The target is the tubulin alpha chain from Bilateria.

Target sequence: MRECISIHIGQAGIQMGNSCWELYCLEHGFQPDGTIINDGSSLVDSSFGTFFSETGAGKYVPRAVFIDLEPTVVDEIRNGHYRQLYHPEQLISGKEDAANNYARGHYTIGKEIVDSVLDRMRKMADQCTGLQGFLIFHSFGGGTGSGFTSLLMERLSVDYGKKSKLEFSVYPAPQVSTAVVEPYNSILTTHTTLEHSDCSFMVDNEAIFDICKRNLDIERPSYTNLNRLIAQIVSSITASLRFDGALNVDLTEFQTNLVPYPRIHFPWSPTPLSFPPRRPITSSSPYQRSPTPALSRRTRW

Starting minibinder sequence: GLKERALIDLQIVKKDLYRDPESAAAVEAVIQQVKATDDPDEIRRIIRRATRDFLRRFKERKTLPLARFVLSLRAFLRQYPDQ

Predicted complex (target, then binder):
Amino acid sequence: MRECISIHIGQAGIQMGNSCWELYCLEHGFQPDGTIINDGSSLVDSSFGTFFSETGAGKYVPRAVFIDLEPTVVDEIRNGHYRQLYHPEQLISGKEDAANNYARGHYTIGKEIVDSVLDRMRKMADQCTGLQGFLIFHSFGGGTGSGFTSLLMERLSVDYGKKSKLEFSVYPAPQVSTAVVEPYNSILTTHTTLEHSDCSFMVDNEAIFDICKRNLDIERPSYTNLNRLIAQIVSSITASLRFDGALNVDLTEFQTNLVPYPRIHFPWSPTPLSFPPRRPITSSSPYQRSPTPALSRRTRW
Amino acid sequence: GLKERALIDLQIVKKDLYRDPESAAAVEAVIQQVKATDDPDEIRRIIRRATRDFLRRFKERKTLPLARFVLSLRAFLRQYPDQ
Repeated sequence: MRECISIHIGQAGIQMGNSCWELYCLEHGFQPDGTIINDGSSLVDSSFGTFFSETGAGKYVPRAVFIDLEPTVVDEIRNGHYRQLYHPEQLISGKEDAANNYARGHYTIGKEIVDSVLDRMRKMADQCTGLQGFLIFHSFGGGTGSGFTSLLMERLSVDYGKKSKLEFSVYPAPQVSTAVVEPYNSILTTHTTLEHSDCSFMVDNEAIFDICKRNLDIERPSYTNLNRLIAQIVSSITASLRFDGALNVDLTEFQTNLVPYPRIHFPWSPTPLSFPPRRPITSSSPYQRSPTPALSRRTRW
Repeated sequence: GLKERALIDLQIVKKDLYRDPESAAAVEAVIQQVKATDDPDEIRRIIRRATRDFLRRFKERKTLPLARFVLSLRAFLRQYPDQ
């Protein structure tokens, strides 16, 4: 089996993850407690084991970890509609944010938590029969999203060398950035992640916002709207991994570029990717407009 | 709301169908039908009919984009059930 472990880092990564796993549950027929909906519909439900782990008694748990350096955003999962979907050890939070600072996320605060994250990921990887790789969800604009992500990516390359790493990242739109430091964090993250990533899907906040307004006539898109749009894009990209057993005939065509999604970033890789590397993701505006330079972006949703 | 979720779901699965312009045009027609109403029950009816039409298309030609379209709309109906 070609399992994928999803890693949701910081506010943007966690909120993308909430929307993605909600949608995956609805698509695969899981209730919020991780049990299967017994409604008899079985069109293409054979490959969900790549993303869900069976824990016994018909209960399934996402192959995912949610990580933040402070507890607020992760606590929303712990108390939310899908609180019973996750094992508590998948929800990892620290006590102090990186304060919108790459160096704190990479070198100081991040170092205090990274070993516990890697220990949990090792336990998840050991349950896999054929781990394919990792899907990393984060932002460029924050100390957690940029600094800790870079630290974790470096450690994953050491520990899991040949396994694929694909990113889904929220890129700050230049004209809507509210913090001078956020472009600097984005530059540092881009350099580090290109060294350790096989493929990157950058989510452009303004493009997602424009799709809602221009194409869908949604005058004032909410976070829920933007997160659902992102989740649908991610679901489209990951569909070949989650339904592979039912749809093998067209997988090679599906791995080609989805023309309507601008801004695909593909780092050079000598190893062929098993994911669809050409599927674009555009960013979401609310994720990058919230932070102030002196405060965590998590207080500014 | 429900209408905005339907439009988002339909837009993304329409873009997945870029190699199947007849099916993509059919999805665009569904988008326009959803845009034309604010009645949640009518939106559910539109989505249910589209699901049946695209299930037929999938049975005739088993492609991943068509499968994802059907599954995405079933996911919508699971999230927003009748009554």

Every structure and binding outcome described here was predicted by computation, and none was measured.

## Mutant 1: R78->M

The mutation R78->M, in the binder's fourth helix, was predicted to weaken binding greatly. The arginine had formed a salt bridge with target D39 and a hydrogen bond to the backbone of target L26. Methionine can make neither, but the mutant could not be placed reliably on the target, so the cause of the drop remained uncertain. The starting design stayed as the parent sequence.

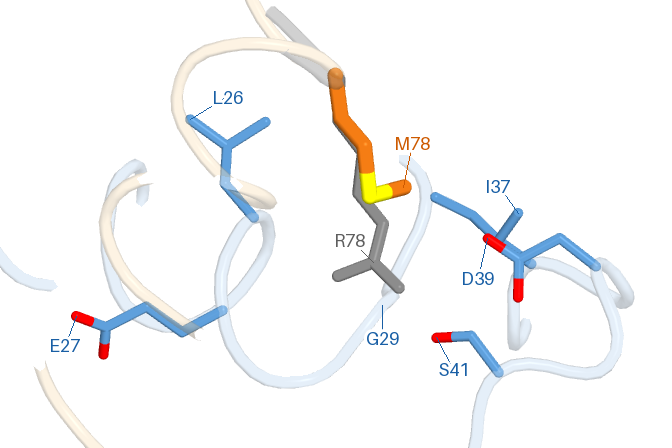
R78->M laid onto the parent's pose, with the old side chain in gray, the new one in orange and target residues, including L26 and D39, in blue. Each close-up shows one of several predicted models, with close polar atoms joined by dashes; only those that persist from model to model count as bonds in the text.

## Mutant 2: R19->N

With R19->N, in the loop after the binder's first helix, predicted affinity was essentially unchanged. The arginine had rested against target T256, which the shorter asparagine only grazed. That contact apparently contributed little, and the parent sequence was kept.

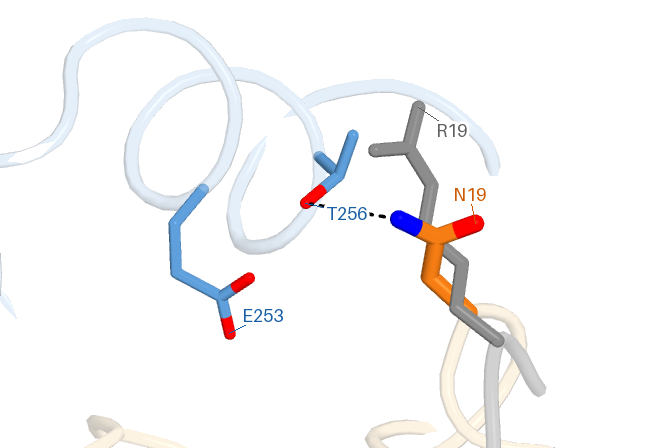
R19->N beside target E253 and T256.

## Mutant 3: I12->V + F58->L

The double mutant I12->V + F58->L came out ahead in the prediction. In the first helix, binder I12 had lain against target L229, Q232, I233 and Y261. The smaller valine kept Q232 and I233 and met target W301, which binder K15 now reached too. In the third helix, binder F58 had covered target L43, V44 and L247, whereas the leucine found no consistent partner in this model. Binder V70 and L71 also lost touch with target L43.

Smaller hydrophobic side chains may have let the helices settle more comfortably, but the contacts offered no clear explanation, and neither mutation was tested alone. Both were carried into the new parent sequence.

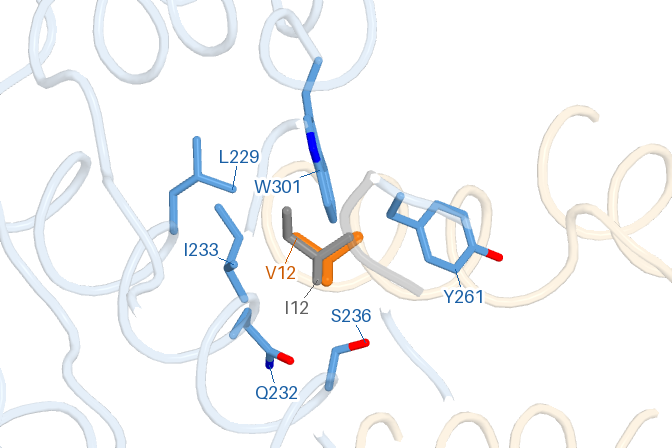
I12->V among target L229, Q232, I233, Y261 and W301.

## Mutant 4: R5->D

Predicted affinity rose sharply with R5->D, in the first helix. Binder R5 had pressed against target R228, putting positive charges close together. Aspartate stayed in contact with R228 and formed a salt bridge with it, so the likely explanation was that a repulsion had become an attraction.

Elsewhere, binder Q11 gained a hydrogen bond to the backbone of target N215 and binder Y18 gained contact with target V259, while binder Q79 lost its hydrogen bond to target E22. D5 joined V12 and L58 in the parent sequence.

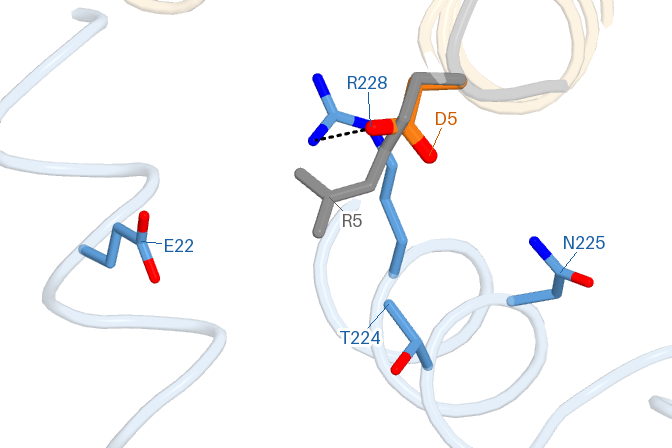
R5->D with target R228 and nearby E22, T224 and N225.

## Mutant 5: V70->Y + Q79->I

Combining V70->Y + Q79->I in the fourth helix gave a mutant predicted to bind far worse. Binder V70 had lacked a consistent partner, and the tyrosine reached target L43. At binder position 79, isoleucine preserved the contact with target L26 but could not replace glutamine's hydrogen bond to target R228.

The whole binder shifted, bringing its A67 against target V44 while separating its E4 from target N225, K15 from target Y261 and L58 from target V44. The added bulk, the missing hydrogen bond or both could have been responsible. Neither mutation was retained.

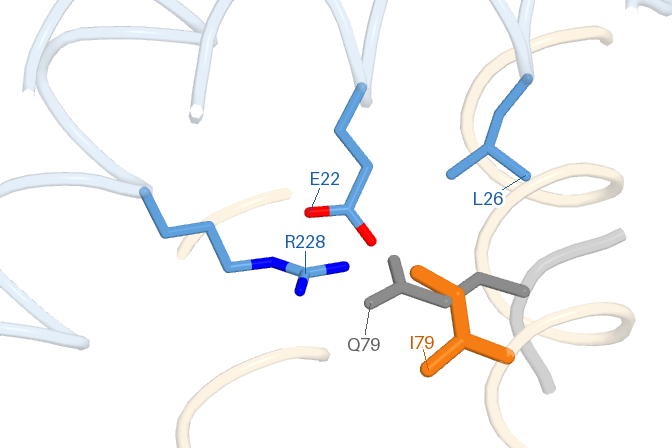
Q79->I near target E22, L26 and R228.

## Mutant 6: D16->L

D16->L, toward the end of the first helix, came out behind in the prediction. The aspartate had been hydrogen-bonded to target S236, whereas leucine simply lay against target S236 and N257. Along the same binder helix, D9 lost its packing against target Q232, Q11 its bond to target N215 and V12 its contact with target I233. Covering a polar patch with a side chain unable to hydrogen-bond was probably a poor exchange, and the parent sequence kept D16.

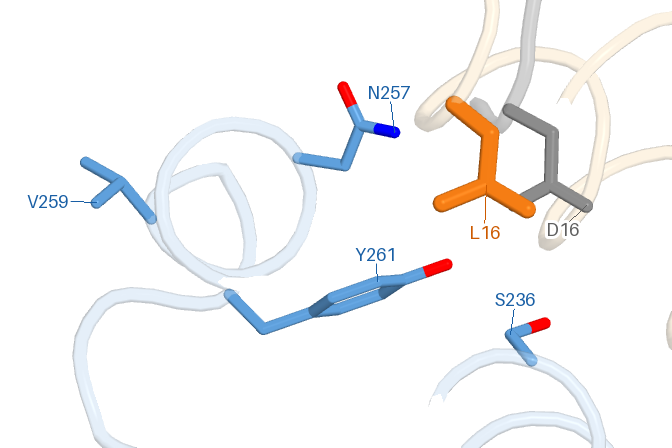
D16->L facing target S236, N257, V259 and Y261.

## Mutant 7: R74->H + R78->H

Predicted affinity fell steeply for R74->H + R78->H, both in the fourth helix. Binder R74 had touched target S41 and bonded to the backbone of target S42. In this parent, binder R78 made hydrogen bonds to target S41 and the backbone of target L26 and E27, as well as its salt bridge with D39.

Histidine is shorter and mostly neutral, and the replacements only brushed this surface. Binder E4, Q11 and L58 lost interactions too. Loosening both positions together may have released this end of the helix, though their shares could not be separated. The parent sequence was left unchanged.

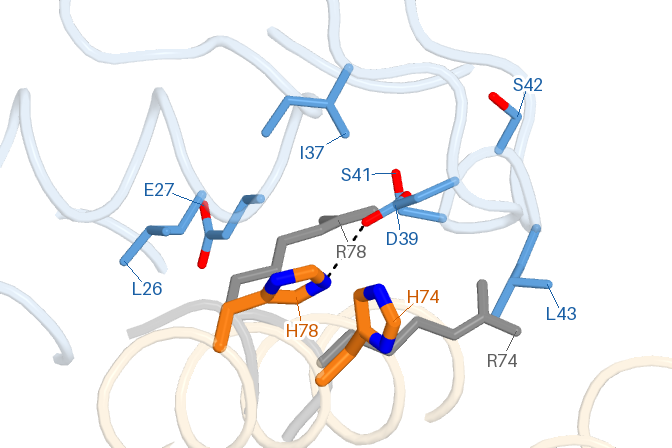
R74->H + R78->H alongside target L26, E27, D39, S41 and S42.

## Mutant 8: R78->N

The single mutation R78->N was predicted to weaken binding. Where arginine had engaged target L26, E27, D39 and S41, asparagine made no lasting contact. Binder A75 also came away from target E27, and binder Q11 lost its bond to target N215. Asparagine was presumably too short to reach the polar partners and too small and polar to pack usefully against target L26. It was not carried forward.

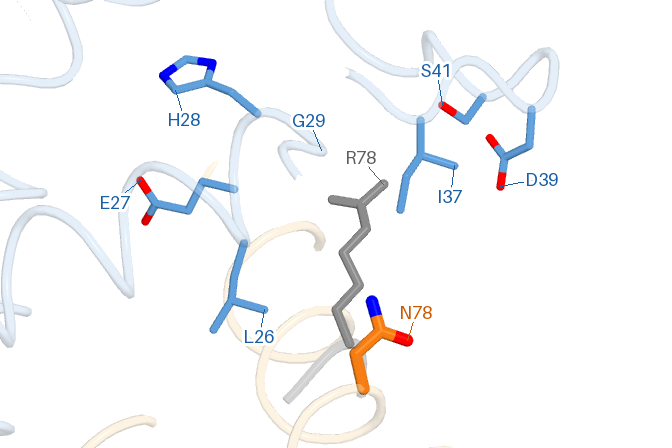
R78->N with target L26, E27, D39 and S41.

## Mutant 9: K62->Y

K62->Y, in the loop before the binder's fourth helix, came out far behind in the prediction. The lysine had formed a salt bridge with target D244 while lying against target L247. Tyrosine gave up both for a contact with target V44, which binder L58 no longer touched. Binder Q11 and K15 also lost interactions with target N215 and W301, respectively. A flexible, positive side chain seemed to suit this acidic spot better than a neutral ring, and K62 stayed.

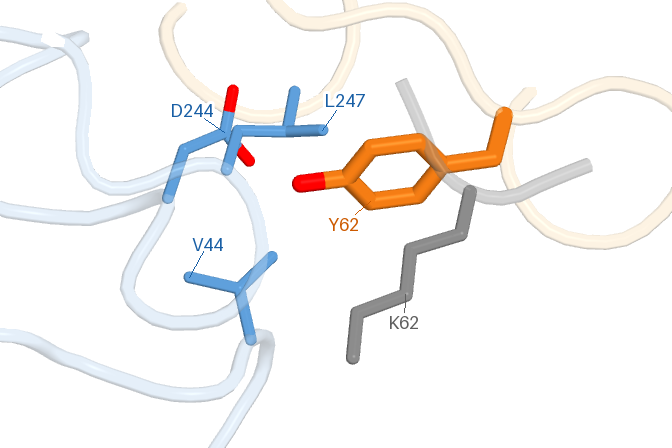
K62->Y near target V44, D244 and L247.

## Mutant 10: A67->M

The fourth-helix mutant A67->M was predicted to bind about as well as the parent sequence. Alanine had only skimmed target V44 and L247, while methionine extended onto target F243 and L247. Meanwhile, binder Q11 and R68 lost their bonds to the backbone of target N215 and Q232, and binder V12 left target I233. The added hydrophobic packing may have been offset by these losses. The mutation was set aside.

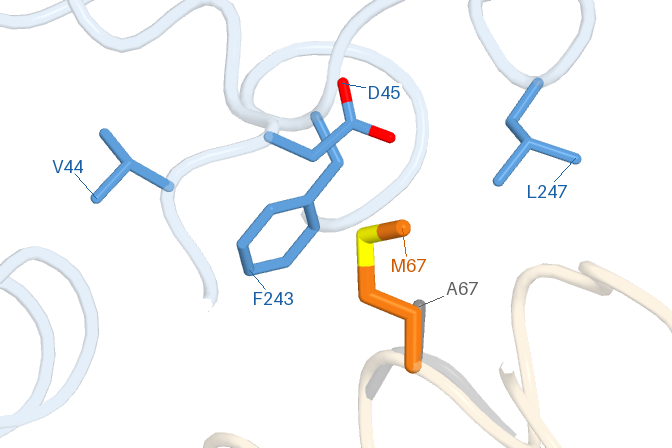
A67->M among target V44, D45, F243 and L247.

## Mutant 11: L64->F

Predicted affinity fell with L64->F, at the start of the fourth helix. Leucine had nestled against target A239, S240 and F243. Phenylalanine kept A239 but otherwise lay against target V249 and F254. Binder V70 gained contact with target L43, while binder Q11, V12 and K15 all lost interactions. The ring probably fitted the leucine's niche poorly, suggesting that shape mattered here as well as hydrophobicity. L64 was retained.

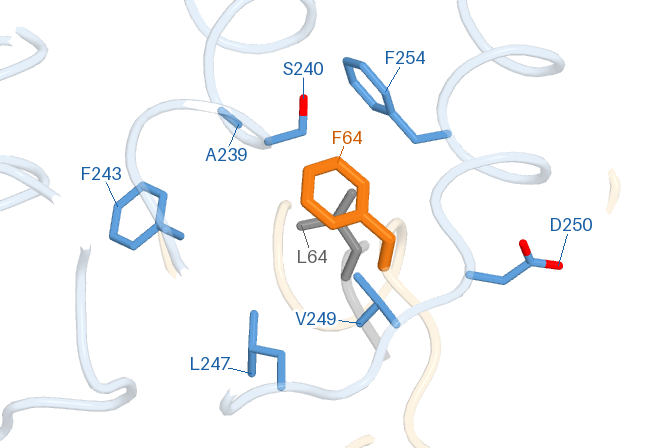
L64->F surrounded by target A239, S240, F243, V249 and F254.

## Mutant 12: K15->Q

K15->Q, in the first helix, came out level in the prediction. Lysine had touched target Y261 and W301 and bonded to the backbone of target R300. Glutamine kept only Y261, and binder Q11 lost its bond to target N215. Neither the charge nor the lost interactions appeared to matter much, and the parent sequence stayed as it was.

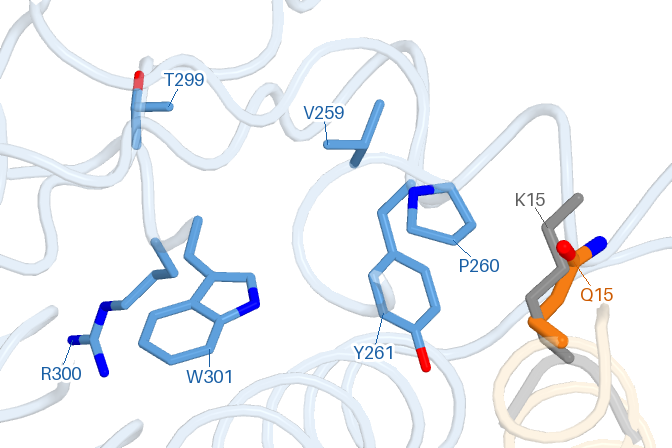
K15->Q next to target Y261, R300 and W301.

## Mutant 13: Q11->Y

Q11->Y, also in the first helix, was predicted to strengthen binding. Glutamine had touched target L216 and bonded to the backbone of target N215. Tyrosine gave up that bond and spread across target I211, N215 and L216. Burying this largely hydrophobic patch under a ring was plausibly worth more than a hydrogen bond that had vanished in many other mutants. Although binder K15 lost contact with target W301 and binder R68 with target A239, Y11 entered the parent sequence.

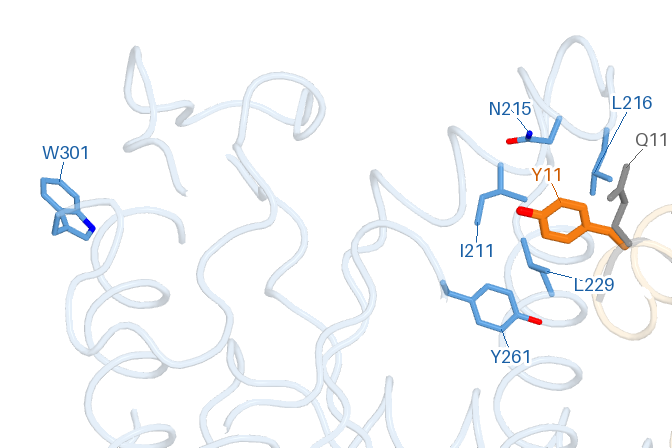
Q11->Y against target I211, N215 and L216.

## Mutant 14: I8->E + R78->Y

The pair I8->E + R78->Y was predicted to bind much worse. In the first helix, binder I8 had sat among target L216, I218, N225, R228 and L229, while binder R78 had engaged target L26, E27, D39 and S41. No reliable placement emerged for the mutant, so its contacts could not be read. Putting a charge in the largely hydrophobic site of I8 would be expected to cost binding, but the tyrosine could also have contributed. Both mutations were dropped.

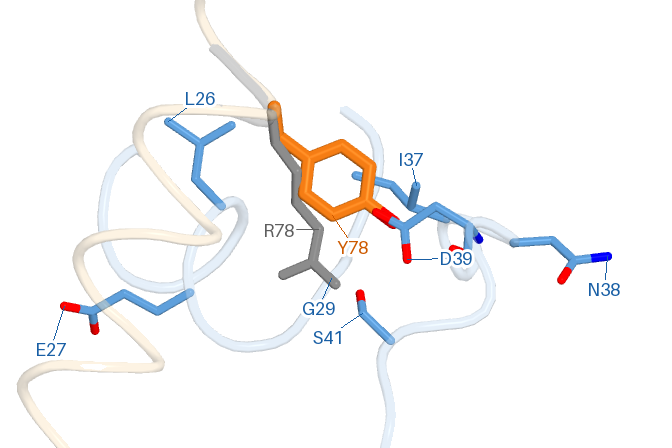
R78->Y laid onto the parent's pose, near target L26, E27, D39 and S41.

## Mutant 15: R78->L

Predicted affinity held roughly steady with R78->L. Leucine lost the arginine's salt bridge and hydrogen bonds but still lay against target L26. Binder K35 gained a bond to the backbone of target N215, binder Q79 a bond to target E22 and binder R68 a contact with target A239, while binder A67, V70 and L71 lost some packing.

The arginine's polar network was therefore dispensable in this parent, perhaps because contact with L26 and the gains elsewhere compensated. The contacts did not explain why methionine had fared so differently, though it was tested in another parent sequence. R78 was kept.

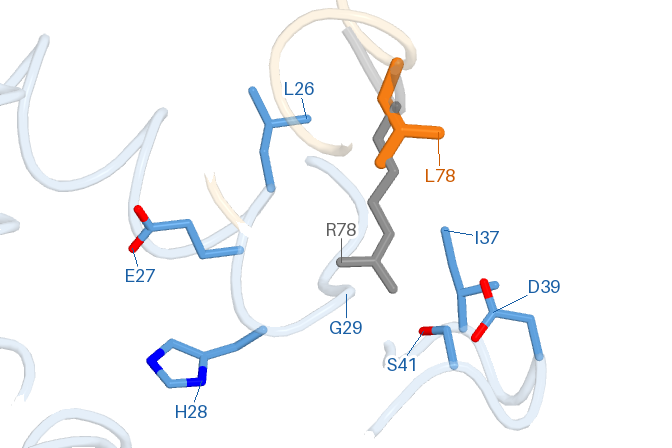
R78->L beside target L26, E27, D39 and S41.

## The final design

The best design overall was mutant 13, which carried R5->D + Q11->Y + I12->V + F58->L and was predicted to bind far better than the start, with a confidently modelled interface.

Final sequence: GLKEDALIDLYVVKKDLYRDPESAAAVEAVIQQVKATDDPDEIRRIIRRATRDFLRRLKERKTLPLARFVLSLRAFLRQYPDQ

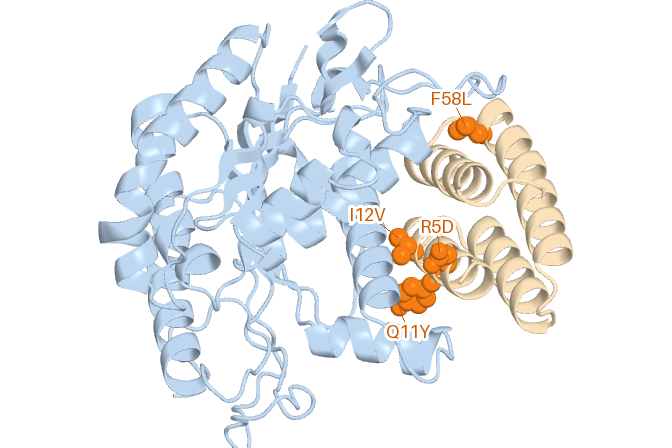
The whole final complex, with the target in pale blue, the binder in pale orange and the side chains that differ from the start as orange spheres.

## What this target wants from a binder

The binder's first and fourth helices carried most of the modelled interface. On the first, the predictions favored an acidic residue at position 5, joining binder D9 against target R228, and an aromatic ring at 11 over target I211 and L216. They also preferred hydrogen-bonding aspartate to leucine at 16, opposite target S236. A hydrophobic residue at 8, valine at 12 and leucine at 58 in the third helix were supported only by double mutants.

Further along the binder, the predictions favored lysine at 62, near target D45 and D244, and leucine at 64, against target A239 and F243. Binder R68 and S72 bonded to target Q232 but were never varied. At 78, arginine or, in the final background, leucine served, both reaching target L26. Positions 15, 19 and 67 tolerated the mutations tried without benefit.

The predictions argued against a positive charge at binder position 5, aromatic rings at 62 or 64, and asparagine or methionine at 78. They also strongly disfavored V70->Y + Q79->I, R74->H + R78->H and I8->E + R78->Y, each judged only as a pair.